# Design review of a minibinder against HPr

The target was the phosphocarrier protein HPr from Bacillota.

Target sequence: MKQATLKLTNRLGLHARPAAQFVQTAAKFSSKVTLTGNNKTVDAKSVLSVMTMGLTGGMEVTLIAEGEDEAACIAALSELIESQFGEE

Starting binder sequence: SLLKLFESLGSEHEEIGSELSPKTLWNVIQNLRELLEWLREEEDDSDEAKKERKALKKAFRFISKERLERFPGADDEDGVDPEEVREEYKEFQ

All structures and binding changes described here came from a computational model that scored predicted interfaces, and none was measured.

Mutant 1. L5W was predicted to be damaging. In the starting design, which served as the template, L5 lay in the binder's first helix and rested against V23 and Q24 on a helix of the target. With tryptophan there, the complex could not be modelled reliably, so the new contacts were unknown. A rigid double ring may have been too large for a site that accommodated leucine.

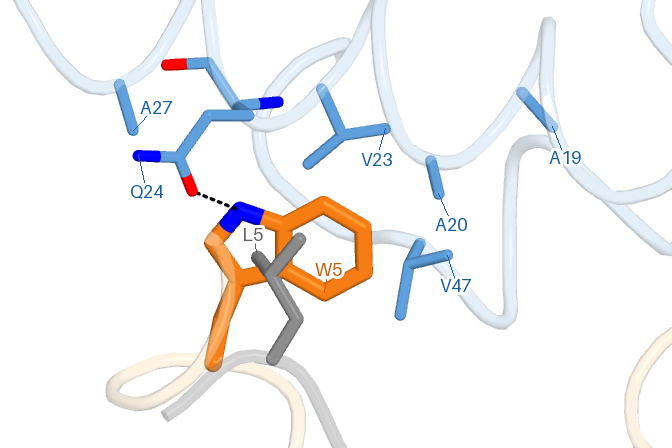
L5W is shown near target A20, V23, Q24 and V47, with the old side chain in gray, the new one in orange and the target's residues in blue. These views use one predicted model apiece and draw its polar contacts as dashes; some don't hold up in repeat predictions, and the text doesn't count them.

Mutant 2. With N31A, the modelled interface deteriorated sharply. N31, in the binder's second helix, had touched target H15, A16 and M51 and formed a hydrogen bond to the backbone of A16. The mutant gave no dependable binding geometry. Alanine has neither the amide nor the reach of asparagine, and the loss of that backbone hydrogen bond was a plausible cause, although lost packing could also have contributed.

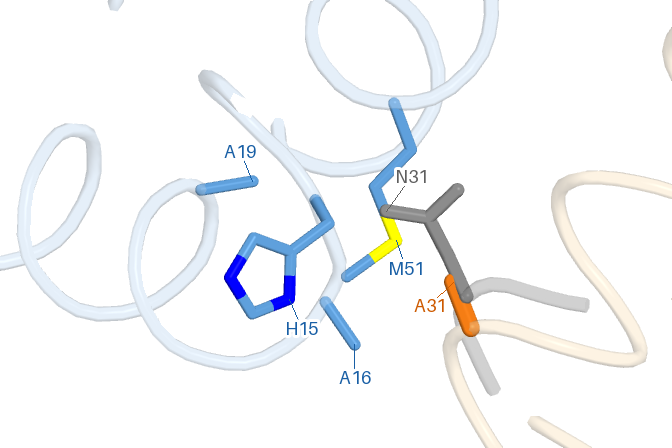
N31A is shown with target H15, A16, A19 and M51.

Mutant 3. V28Y was inferior to the template by the score. V28 sat in the second helix, roughly a turn before N31, and lay against target L48, M51 and T52. That largely nonpolar patch was a natural partner for a compact hydrophobic side chain. The placement of the tyrosine mutant was uncertain, leaving either the bulk of the ring or its polar hydroxyl as a possible explanation.

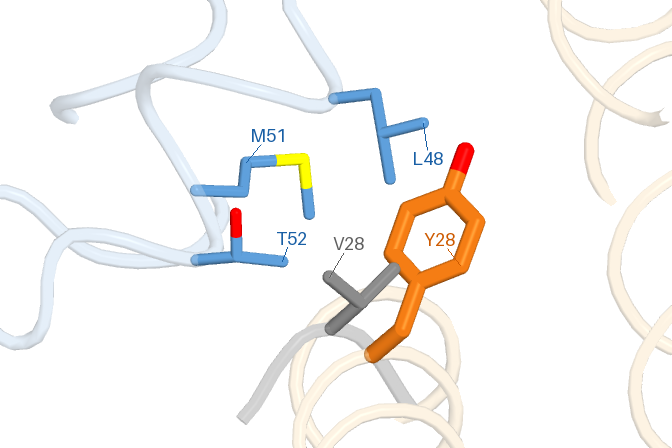
V28Y is shown with target L48, M51 and T52.

Mutant 4. V28F was also computed to be unfavorable. Once again, the valine's contacts with target L48, M51 and T52 gave way to a complex that could not be placed with confidence. Phenylalanine lacks the hydroxyl of tyrosine, so the two results together pointed to the size or shape of the ring as the shared problem. A larger hydrophobic side chain apparently offered no benefit where the helix already lay close to the target.

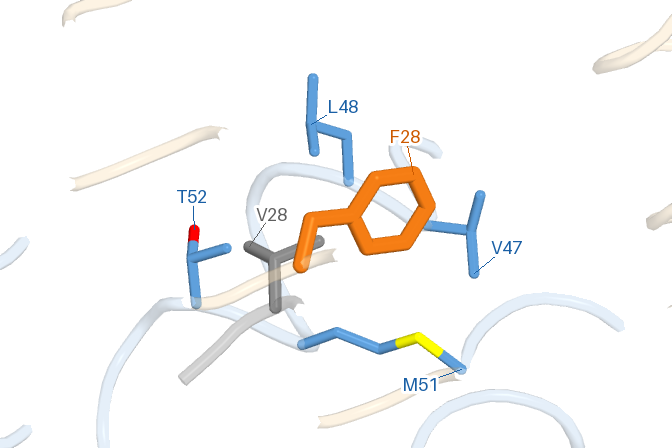
V28F is shown with target V47, L48, M51 and T52.

Mutant 5. E34W was predicted to be severely damaging. E34, farther along the second helix, had only rested against target A16, and no trustworthy arrangement emerged for the mutant. That modest original contact did not explain so large an effect. Tryptophan may have crowded the site, or the glutamate's negative charge may have been useful near target H15 and R17, but this substitution could not separate those possibilities.

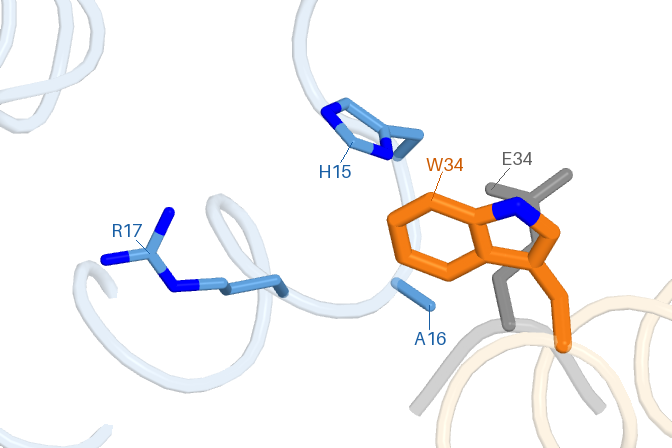
E34W is shown with target H15, A16 and R17.

Mutant 6. N31V proved far inferior by the score, and its position on the target remained unresolved. Valine retained more bulk than alanine for meeting target H15, A16 and M51, but its side chain could not replace the hydrogen bond from asparagine to the A16 backbone. Since both nonpolar substitutions fared so poorly, the likeliest reading was that this position needed the polar amide. A backbone group covered by a binder loses access to water and generally benefits from a replacement partner.

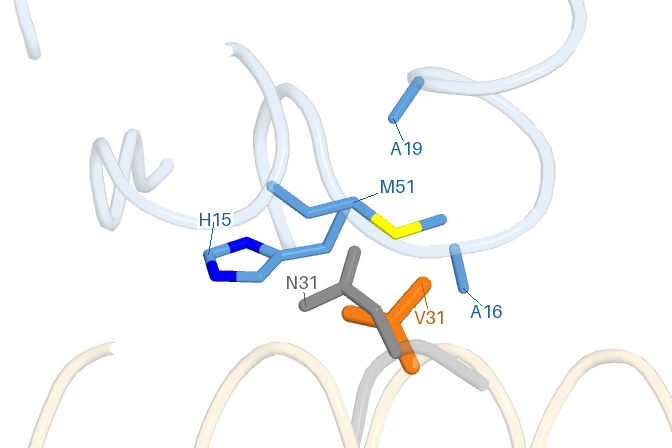
N31V is shown laid onto the template's pose, with target H15, A16, A19 and M51.

Mutant 7. The modelled interface deteriorated with L5F. Leucine had fitted against target V23 and Q24, whereas the phenylalanine mutant had no reliable pose from which to read contacts. This echoed L5W with a smaller ring. The site seemed to accept a flexible aliphatic side chain more readily than a flat aromatic one.

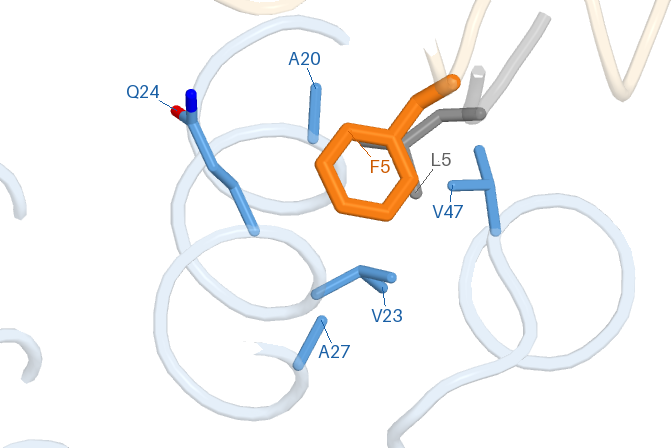
L5F is shown with target A20, V23, Q24, A27 and V47.

Mutant 8. L2A was predicted to be tolerated, with no appreciable change. L2, in the loop at the binder's N-terminus, had only grazed target A20 and Q24, and alanine kept just a faint contact with Q24. Elsewhere, binder I16 gained a contact with target S49, while the backbone hydrogen bond between binder S1 and target Q24 disappeared, as did the contact between binder V28 and target L48. The leucine had apparently contributed little, and the template stayed unchanged.

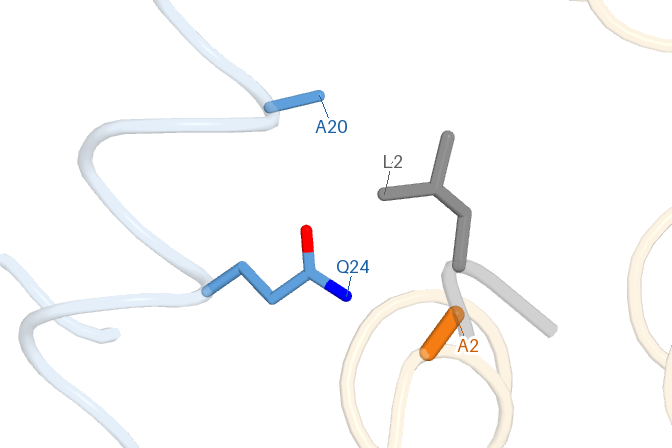
L2A is shown with target A20 and Q24.

Mutant 9. L5I was computed to be neutral. Isoleucine preserved the leucine's contacts with target V23 and Q24 and also reached V47. Set beside the tryptophan and phenylalanine results, this supported a preference for a medium-sized aliphatic residue, with some freedom in where it branched. The added contact brought no clear predicted gain, so leucine was retained.

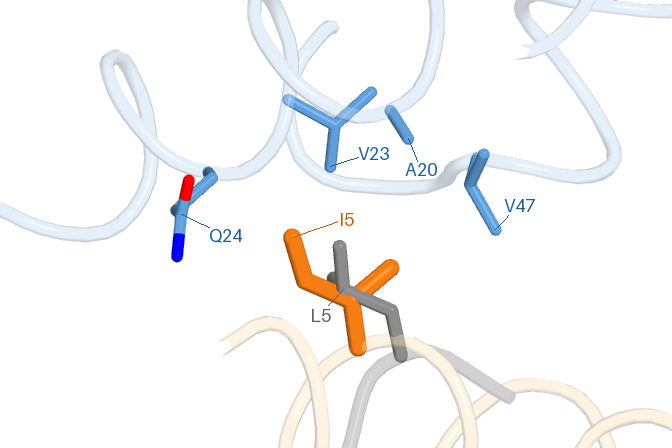
L5I is shown with target A20, V23, Q24 and V47.

Mutant 10. E12Q left the score about level with that of the template. E12, in the first helix, had formed a hydrogen bond to target S46, a loop residue just ahead of the helical stretch carrying V47 and L48. Glutamine, similar in size but uncharged, only brushed the serine. Neither the charge nor that hydrogen bond appeared essential in this template, and the substitution was not adopted.

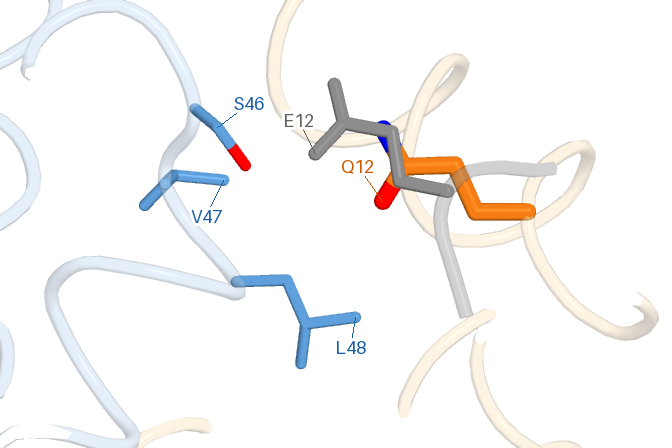
E12Q is shown with target S46, V47 and L48.

Mutant 11. E12Y was likewise predicted to be tolerated without being advantageous. Tyrosine gave up the hydrogen bond to target S46 and lay against L48 instead, while binder E34 gained a hydrogen bond to target H15. The new interactions may have offset the lost one. Unlike binder positions 5 and 28, position 12 evidently had room for a ring, but glutamate remained in the template.

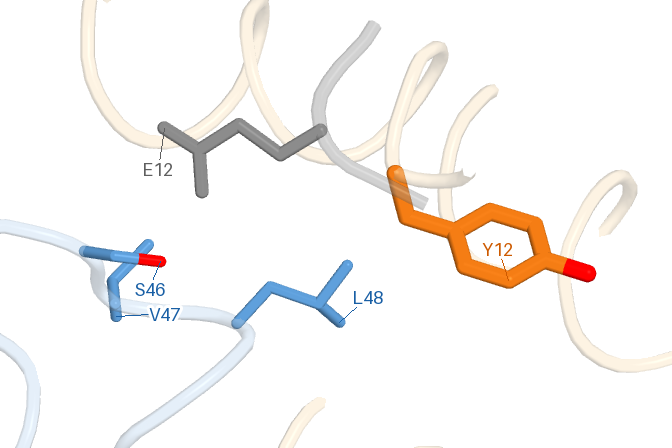
E12Y is shown with target S46, V47 and L48.

Mutant 12. With L2F, the modelled interface improved greatly. Where leucine had merely skimmed target A20 and Q24, phenylalanine settled against A20, Q21 and Q24. The small side chain of A20 probably left space for a broad ring to cover the helix surface between the glutamines. This would also fit the neutral L2A result, since neither leucine nor alanine had made much use of that surface. The second helix adjusted too: binder N27 gained a hydrogen bond to the backbone of target T52, and binder N31 and E34 formed hydrogen bonds to target H15, although N31 lost its packing against A16. These distant changes may have shared in the gain. The L2F mutant became the template.

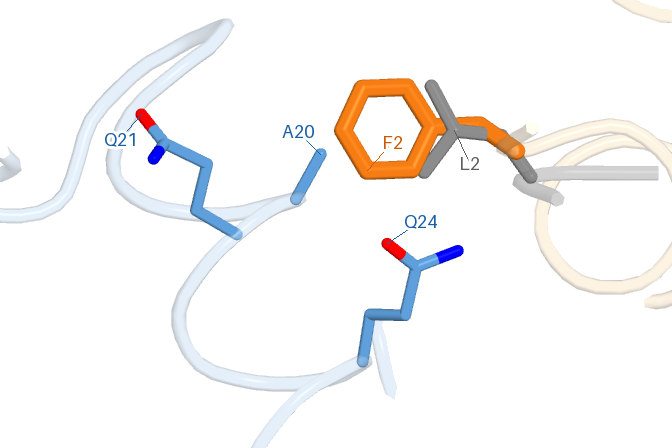
L2F is shown with target A20, Q21 and Q24.

Mutant 13. T24E, added to the template carrying F2, was predicted to be advantageous. T24, early in the binder's second helix, had touched target T52. Glutamate kept that contact and extended to form a salt bridge with K40 on a strand of the target. Its length and negative charge probably let it use a partner that threonine had left unengaged. In addition, binder E12 came to rest against target S46, binder L20 met target T52, and binder N31 gained a hydrogen bond to the backbone of target M51. The template now carried L2F/T24E.

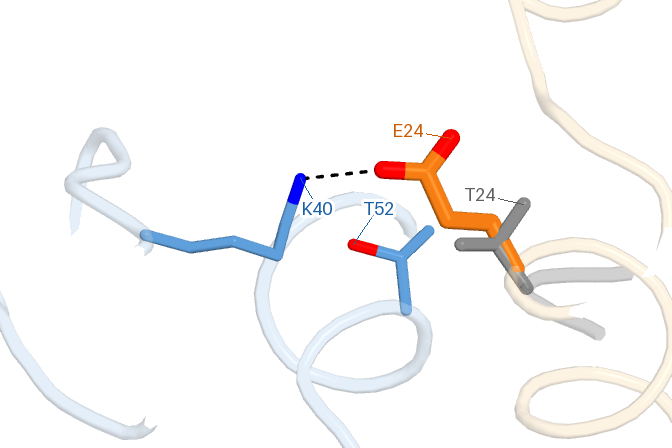
T24E is shown with target K40 and T52.

Mutant 14. D45E made no meaningful difference to the score. The binder's D45 lay in a loop and had no persistent contact with the target, and neither did the glutamate that replaced it. Lengthening an acidic side chain away from the interface would be expected to matter little. The substitution was not carried forward.

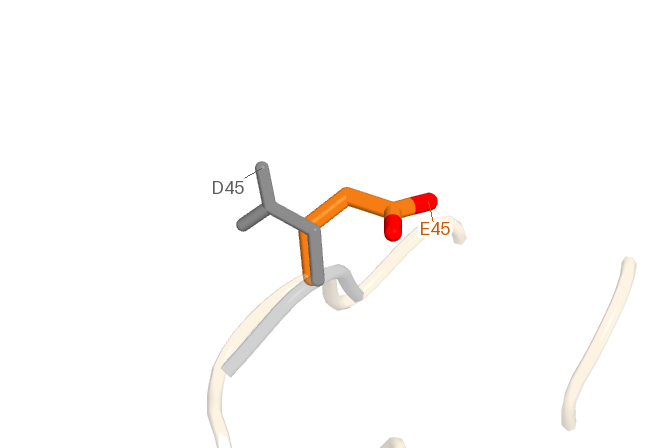
D45E is shown with no target residue close enough to be drawn.

Mutant 15. E12Q, now made on the L2F/T24E template, was again computed to be neutral. Here E12 lay against target S46 and L48 and formed hydrogen bonds to S46 and the L48 backbone. Glutamine preserved all of these interactions and added a hydrogen bond to the backbone of target V47. It was thus much better seated than in mutant 10, yet still offered no predicted advantage over glutamate. An extra hydrogen bond in a model did not by itself signal a better design, and E12 was kept.

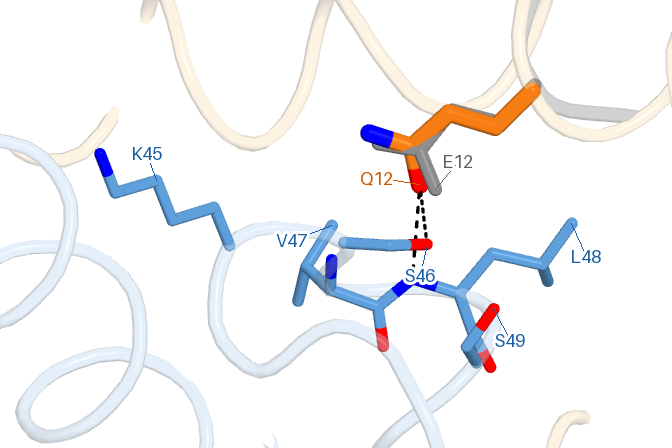
E12Q is shown with target K45, S46, V47, L48 and S49.

Mutant 16. E24Y was computed to be highly unfavorable. Tyrosine still touched target T52 but could not maintain the glutamate's salt bridge to target K40. Neighboring interactions also vanished: binder L20 left target T52, binder N27 lost its hydrogen bond to the T52 backbone, and binder V28 lost contact with target M51. Threonine had also lacked the salt bridge, yet had trailed glutamate by less, which suggested that the ring disturbed the local fit in addition to removing the charge. The template kept E24.

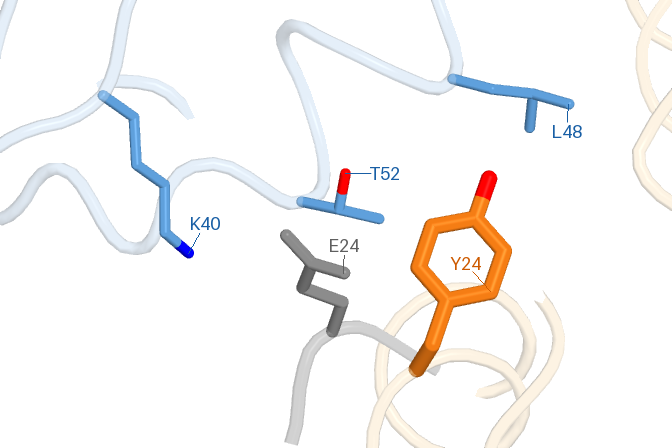
E24Y is shown with target K40, L48 and T52.

Mutant 17. The modelled interface deteriorated heavily with L35G. L35, in the second helix, had covered target A16 and R17, whereas glycine made only glancing contact with H15 and A16. New contacts from binder F6 to target A20 and from binder N27 to target G54 did not compensate. Removing the side chain probably left a gap in the interface, and the flexibility of glycine may also have destabilized the helix. Leucine was retained.

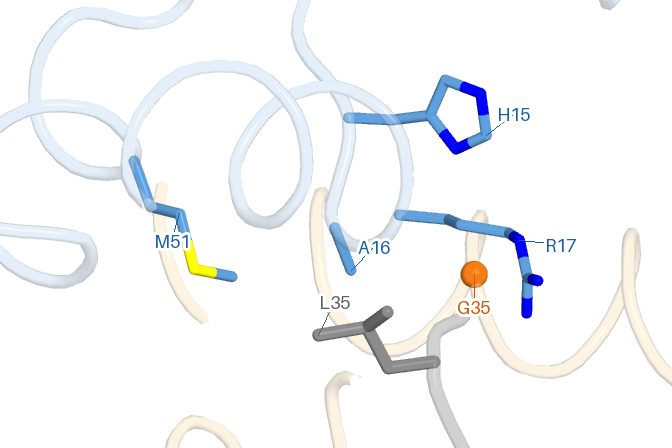
L35G is shown with target H15, A16, R17 and M51.

The best design overall was L2F/T24E. It was far superior to the starting binder by the score, and its interface was predicted with confidence.

Final binder sequence: SFLKLFESLGSEHEEIGSELSPKELWNVIQNLRELLEWLREEEDDSDEAKKERKALKKAFRFISKERLERFPGADDEDGVDPEEVREEYKEFQ

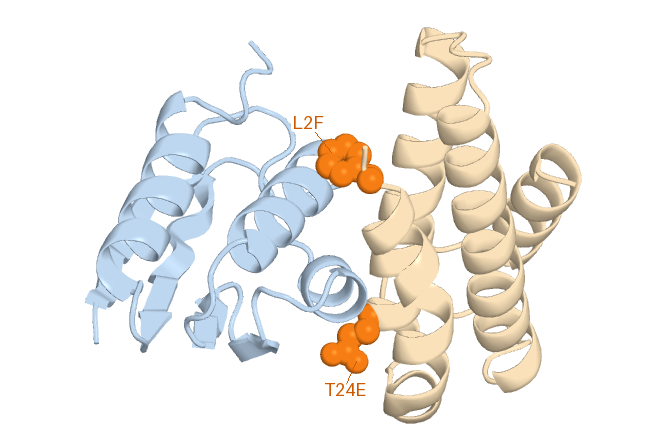
The whole final complex is shown with the target in pale blue, the binder in pale orange and the side chains of L2F/T24E as orange spheres.

Taken together, the predictions favored a binder that covered the nonpolar surface around target V47, L48 and M51 with aliphatic side chains. Leucine or isoleucine suited binder position 5, which in the final design lay against target A20, V23 and V47. The compact V28 suited target L48, M51 and T52, and L35 supplied packing against target A16 and R17. Binder L9, I16, L20, L32 and W38 also contacted the target in the final model, but were never substituted, so their preferences remained untested.

Around that core, the predictions favored an aromatic ring at binder position 2 over target A20, Q21 and Q24, and a glutamate at position 24 within reach of target K40. They strongly favored keeping N31, whose hydrogen bonds in the final model reached target H15 and the backbone of A16 and M51. Binder position 12 was permissive, accepting glutamate, glutamine or tyrosine, and the conservative change at position 45 had no predicted effect.

The substitutions to avoid, on these predictions, were aromatic rings at binder positions 5 and 28, tyrosine at 24, tryptophan at 34, nonpolar replacements for N31 and glycine at 35. Added bulk was favored only at position 2, where the original side chain had barely reached the target, and at position 24, where it brought a complementary charge.